# Designing a nanobody against a VapC toxin

The target is a VapC family toxin of a type II toxin-antitoxin system from Nonomuraea, possibly a single domain of it.

Target sequence: MIGGRIFDTSAILDFSRGRGGTQYTQAVVWHSLEDGLVIVTPAPAVAAAIAQLPDHRHDVVDVLLGLPITVVTETTRGSIPALAQVLRPANAQAAYAGTAGAVALAAQQRGWPVLTRDPKPLSDLWPDLRLEVIPA

Starting nanobody sequence: QVQLQESGGGLVQSGGSLRLSCAASRNIADFLNMGWYRQAPGNQRELVASIYSNGRTNYVDSVKGRFTISRDIAENTVYLQMNSLNPEDTAVYYCKGILFERPSIGIYWGKGTQVTVSS

Predicted complex (target, then binder):
Amino acid sequence: MIGGRIFDTSAILDFSRGRGGTQYTQAVVWHSLEDGLVIVTPAPAVAAAIAQLPDHRHDVVDVLLGLPITVVTETTRGSIPALAQVLRPANAQAAYAGTAGAVALAAQQRGWPVLTRDPKPLSDLWPDLRLEVIPA
Amino acid sequence: QVQLQESGGGLVQSGGSLRLSCAASRNIADFLNMGWYRQAPGNQRELVASIYSNGRTNYVDSVKGRFTISRDIAENTVYLQMNSLNPEDTAVYYCKGILFERPSIGIYWGKGTQVTVSS
């Protein structure tokens, strides 16, 4: 019944940059609030976004995380086996793929599309993921 | 369209107190977040304190227990009560507000108010 989207790092960045970029992800969030759609933000993707933002934009990310429709998914001891299976297609750069793996896991568990500006790395590793591409 | 105006800055001795005010041209209940940032010369602007629409607050560690953020919806103003000031608190303090302006977010800054703490 309830639908939603998984945000990867690029979607979180698109939301947070506002005036300097596209406003597509902000519009997605607005419509999700109006329609009661869920937004999933995997914790590694959030961390990667914050690491790329100046300090004065961290509160914009925190606003996104605090919305009533936003779920932050954690990597826990209990999630290790499922995450490991998702990561099996990844190569020797497992640290890079760890963030993408958390995104892919969340998408597989919920059957929802991933909102992304960077679809190729995800589709190369997980061809069956549904992707919604943030337009340039 | 949205304007934020700070007041209450000035010169104060170490150990003293100041209260900063941020008046908004729009109902502060509409903001998802309002807060205070500060910038000393040669440094990056840093968060001091923020308050969310649900009343949750956030503080940088260096001000916890000394500073209190609050809001008065009737006066349409956000406050920063600063107690036990020390020279390291010397900076320009900026008010910031975040709200949805369908279909996007709006991020607004005040012009800043100087706080100087003498030893």

The target site is mostly helical. One stretch offers F15, Q26, A27, V29, W30 and L33 to the nanobody's CDR3 loop. Another presents H56, the acidic D59 and D62, and the nonpolar V60 and V63 to the three CDRs and the framework.

Residues are numbered sequentially along each chain, without an antibody numbering scheme, and every substitution is in the nanobody. All structures and effects on binding described here are computed rather than measured.

## Design 1

Problem: What does K96V, at the base of CDR3, do to the starting design?

Solution: Predicted affinity is much lower. K96 forms a salt bridge with target D59 and a hydrogen bond to the backbone of target H56. Valine can do neither, which probably explains why no reliable complex emerges. The starting design remains the running best.

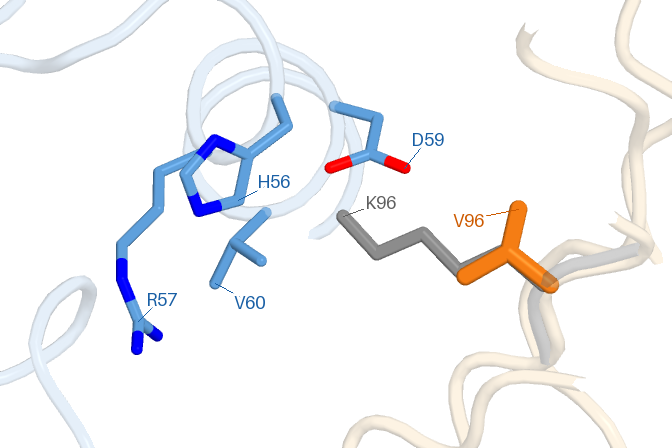
K96V is laid onto the earlier pose near target H56 and D59, with the old side chain gray, the new one orange and target residues blue. In every panel, a dashed line is a polar contact in that particular model; the text counts only contacts that most of the models share.

## Design 2

Problem: How does R102L in CDR3 fare?

Solution: It gives far lower predicted affinity and is dropped. R102 lies against target W30, whereas the leucine variant cannot be placed with confidence. Arginine's flat, charged tip may suit the aromatic ring better than a branched hydrocarbon does.

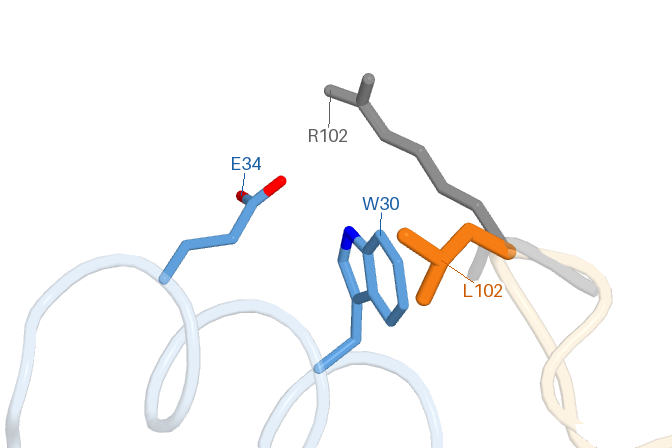
R102L is laid onto the earlier pose beside target W30 and E34.

## Design 3

Problem: What follows from I107W, late in CDR3?

Solution: Predicted affinity is higher, making this the running best. Isoleucine touches only target V60, while tryptophan also reaches R17, G18 and R57. Elsewhere, nanobody I105 gains contact with target V63, and nanobody P103 loses a backbone hydrogen bond to target A27. With the loop adjusting too, the ring's added contacts need not be the cause.

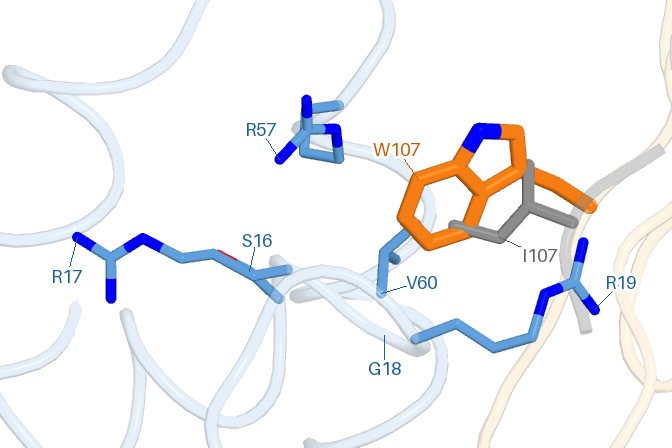
I107W is shown with target R17, G18, R57 and V60.

## Design 4

Problem: With W107 in place, what does F100W in CDR3 do?

Solution: It raises predicted affinity and joins the running best. Both rings rest on target V29, W30 and L33, so the larger one may simply fill this hydrophobic patch better. Nanobody P103 also gains contact with target W30, while nanobody I105 loses target V60 and V63.

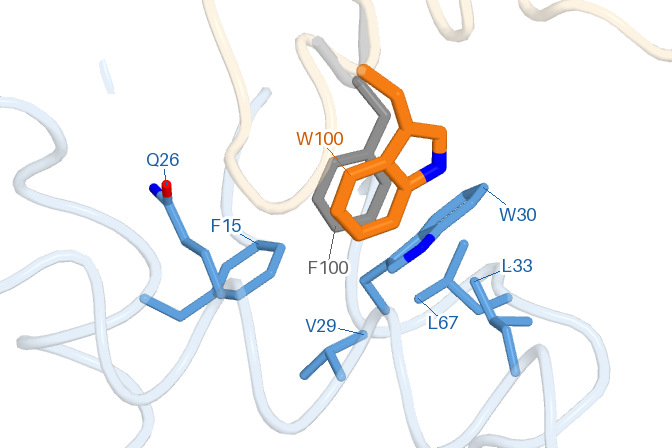
F100W is shown with target V29, W30 and L33.

## Design 5

Problem: How does the CDR3 pair I98Y+P103V compare?

Solution: Predicted affinity is much lower, and neither is kept. Y98 retains contact with target D59, V60 and V63 and adds a hydrogen bond to D59. V103, like proline, touches target A27 and W30. However, nanobody K96 loses its hydrogen bond to target H56, and nanobody R102 leaves target W30. These losses may outweigh the gains, but this design cannot separate the two substitutions.

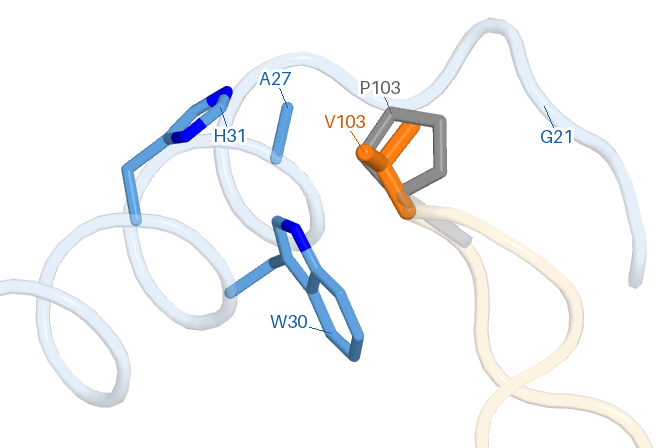
P103V is shown with target A27 and W30.

## Design 6

Problem: What happens with K96L?

Solution: Predicted affinity falls far below the running best, with no dependable binding pose. Leucine is longer than valine but equally unable to make lysine's bonds to target D59 and H56, suggesting that bulk cannot replace the charged amine.

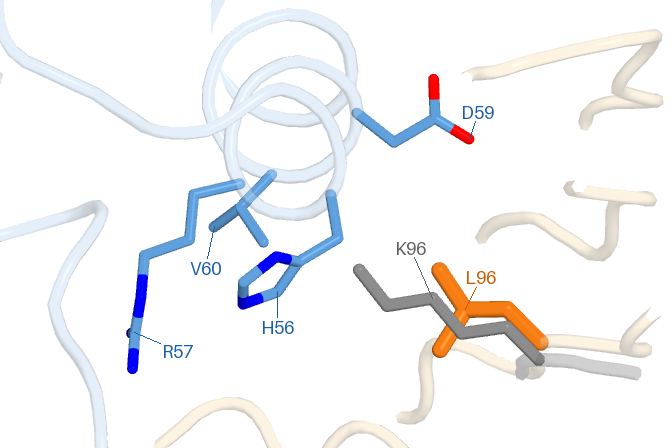
K96L is shown with target H56 and D59.

## Design 7

Problem: What is the effect of S104L+I105L in CDR3?

Solution: The pair has higher predicted affinity, and both enter the running best. Serine only grazes target Q23 and Q26, whereas L104 settles against Q23. L105 preserves isoleucine's contacts with target F15 and Q26, including the hydrogen bond from its own backbone to Q26. Closer packing at 104 is a plausible cause, though neither substitution is tested alone.

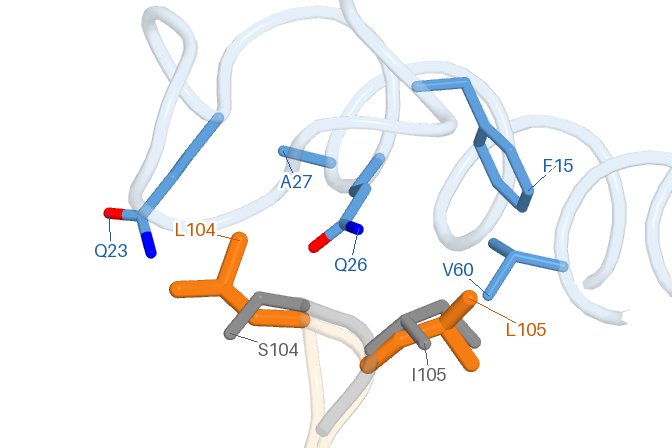
S104L+I105L is shown with target F15, Q23 and Q26.

## Design 8

Problem: What comes of R56V+I98V, spanning CDR2 and CDR3?

Solution: Predicted affinity is lower, so the running best stands. Nanobody R56 forms a salt bridge with target D62, while V56 has no lasting contact. The shorter V98 only brushes target D59 and V63 and loses V60. Either loss could contribute.

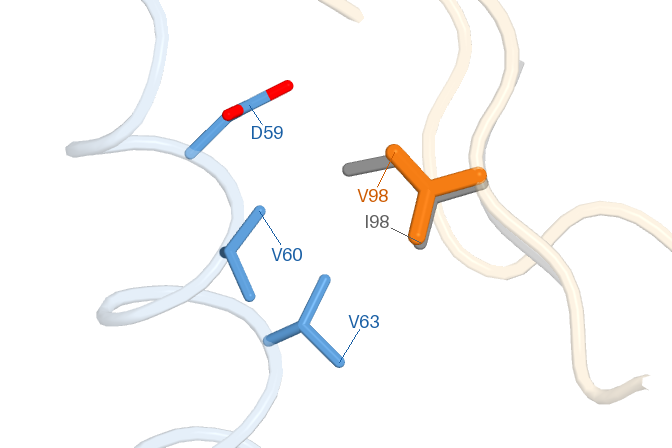
I98V is shown with target D59, V60 and V63.

## Design 9

Problem: How does I98V+R102H fare?

Solution: Its predicted affinity is much lower, and it is set aside. V98 keeps just a glancing contact with target D59. H102 still lies against target W30 and adds a hydrogen bond to it. Thinner packing at 98, loss of arginine's charge, or both may be responsible.

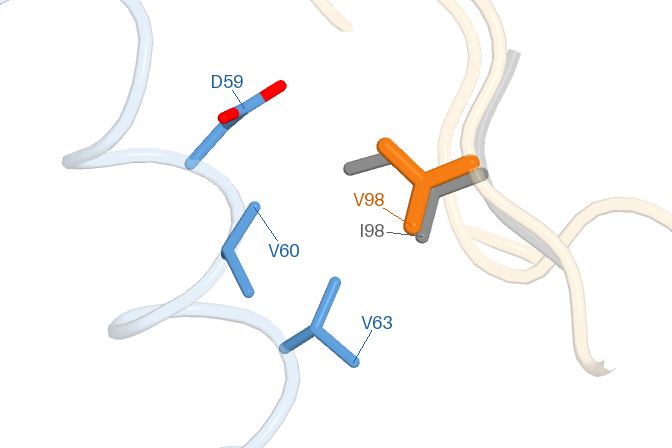
I98V is shown near target D59, V60 and V63.

## Design 10

Problem: What does W100L do?

Solution: It lowers predicted affinity sharply, so W100 stays. Tryptophan covers target V29, W30 and L33, but leucine yields no convincing complex. This patch seems to need a broad ring as well as hydrophobic character.

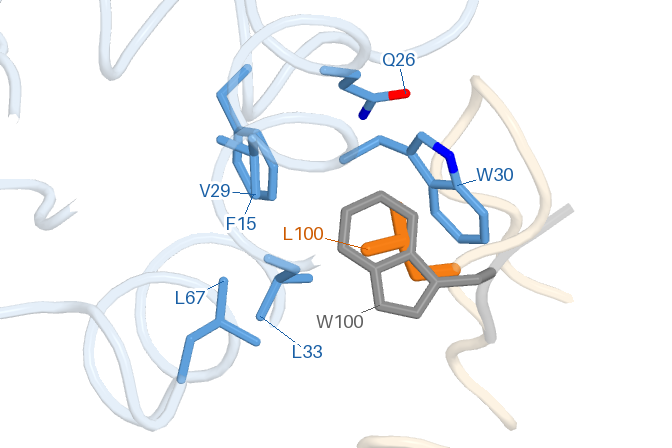
W100L is shown with target V29, W30 and L33.

## Design 11

Problem: What happens with Y52N+W100F, in CDR2 and CDR3?

Solution: Predicted affinity is far lower, and the pair is dropped. Y52 lies against target D62 and hydrogen-bonds to it, while the shorter asparagine hardly reaches it. F100 still contacts target V29, W30 and L33, but reverses the favorable substitution of design 4. Both changes probably carry a cost.

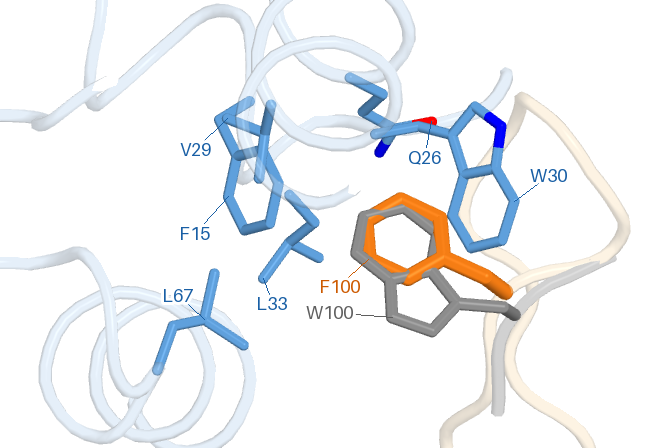
W100F is shown with target V29, W30 and L33.

## Design 12

Problem: What does I98Y do on its own?

Solution: Much lower predicted affinity results, so I98 stays. Tyrosine hydrogen-bonds to target D59, but of isoleucine's packing against D59, V60 and V63, it keeps only V63. Nanobody L32 and Y37 lose their respective contacts with target V63 and H56, and nanobody Y52 shifts its packing from target D62 to G66. The bulky ring appears to disturb its surroundings, which may also account for design 5.

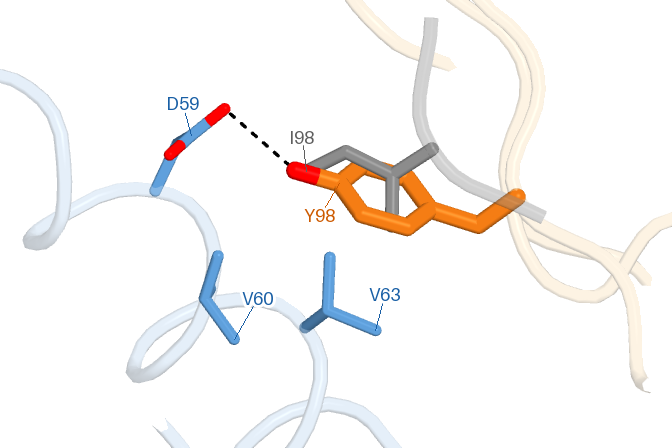
I98Y is shown with target D59, V60 and V63.

## Design 13

Problem: How does W100Y compare?

Solution: Predicted affinity is far below the running best, and no trustworthy pose is found. Tyrosine is smaller than tryptophan and, unlike phenylalanine, carries a hydroxyl, which may sit poorly among target V29, W30 and L33.

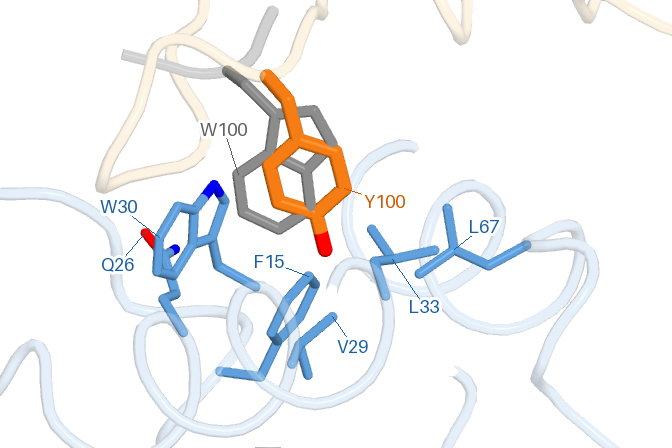
W100Y is shown with target V29, W30 and L33.

## Design 14

Problem: What follows from I98R?

Solution: Predicted affinity drops steeply, and the substitution is discarded. Although target D59 offers an opposite charge, the complex cannot be modelled reliably. A long, charged side chain probably fits badly where isoleucine meets target V60 and V63.

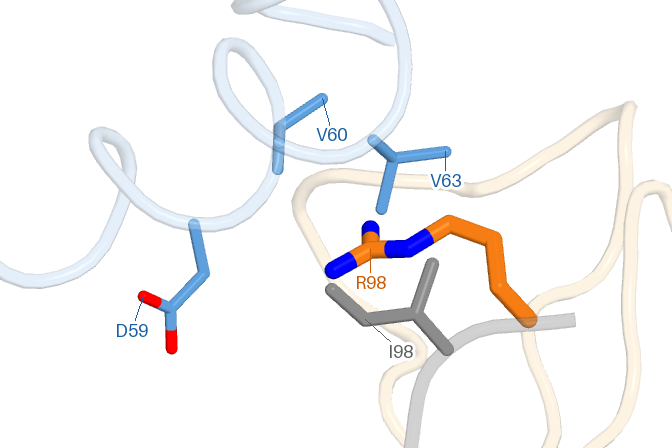
I98R is shown with target D59, V60 and V63.

## Design 15

Problem: What is the effect of R56L in CDR2?

Solution: Predicted affinity is lower, so nanobody R56 is retained. Like valine in design 8, leucine gives up the salt bridge to target D62 and finds no steady partner. This single substitution suggests that the charge pair is useful.

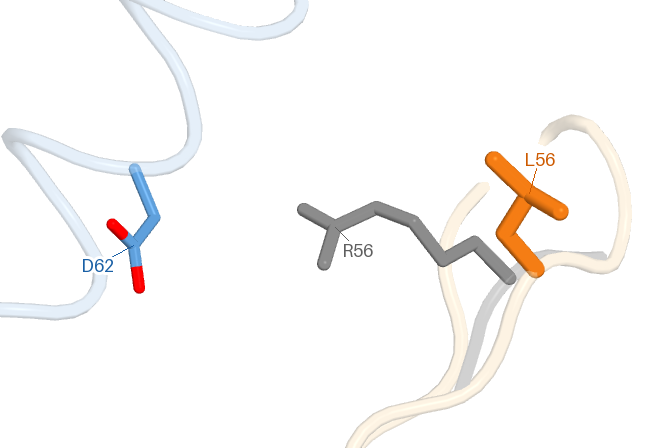
R56L is shown with target D62.

## Design 16

Problem: How does K96D fare?

Solution: It has much lower predicted affinity and is not kept. No reliable pose replaces the one in which lysine bonds to target H56 and D59. Aspartate may repel D59, but valine and leucine also do poorly, so the missing amine is the likely common cause.

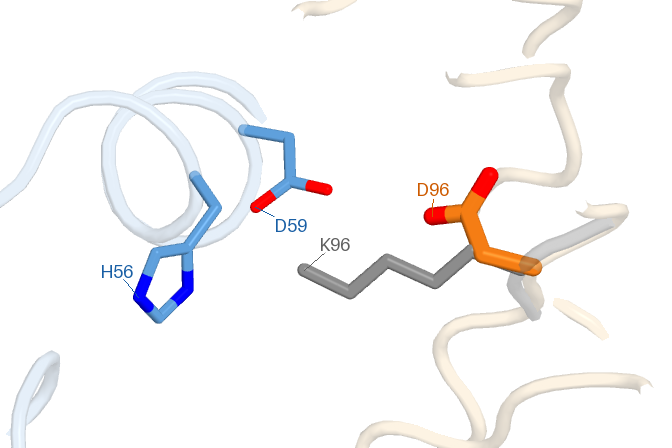
K96D is laid onto the earlier pose near target H56 and D59.

## Design 17

Problem: What does W107L do?

Solution: Predicted affinity is about unchanged, and the running best keeps W107. Leucine holds on to target V60 but loses R17, G18 and R57, so those contacts appear dispensable. The original isoleucine also touches only V60, and the contacts do not explain why leucine matches tryptophan here.

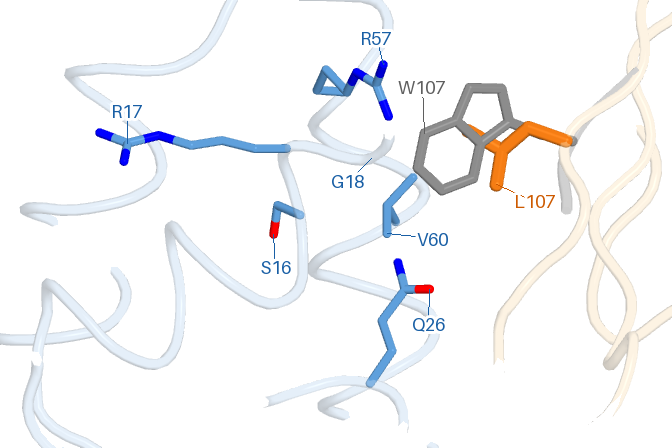
W107L is shown with target R17, G18, R57 and V60.

## The final design and what the target wants

The overall best is design 7, carrying F100W+S104L+I105L+I107W. Its predicted affinity is much higher than the starting nanobody's, and its interface is modelled with moderate confidence.

Final sequence: QVQLQESGGGLVQSGGSLRLSCAASRNIADFLNMGWYRQAPGNQRELVASIYSNGRTNYVDSVKGRFTISRDIAENTVYLQMNSLNPEDTAVYYCKGILWERPLLGWYWGKGTQVTVSS

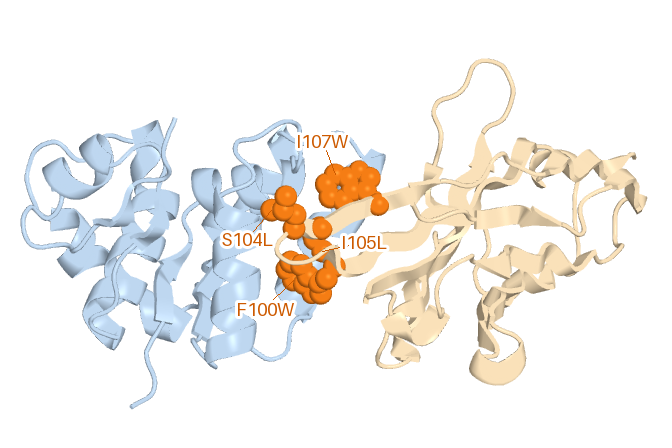
The final complex is shown with the target pale blue, the nanobody pale orange and the side chains that differ from the start as orange spheres.

Opposite the target's acidic residues, the predictions favor positive charge: lysine at nanobody position 96 for target D59, and arginine at 56 for target D62. Nanobody Y52 also bonds to D62 and seems worth keeping, though it is changed only as part of a pair. At nanobody position 98, they favor isoleucine, a medium-sized nonpolar side chain that fits against target V60 and V63.

On the hydrophobic patch around target W30, they favor tryptophan at nanobody position 100, with arginine at 102 alongside. Leucines at 104 and 105 are favored as a pair, and 107 accepts tryptophan or leucine.

The predictions argue against removing the positive charges at 56, 96 or 102, putting tyrosine or arginine at 98, and shrinking the side chain at 100. Valine at 98 is doubtful too, though it appears only in pairs. They also disfavor gaining a hydrogen bond at the expense of the surrounding packing.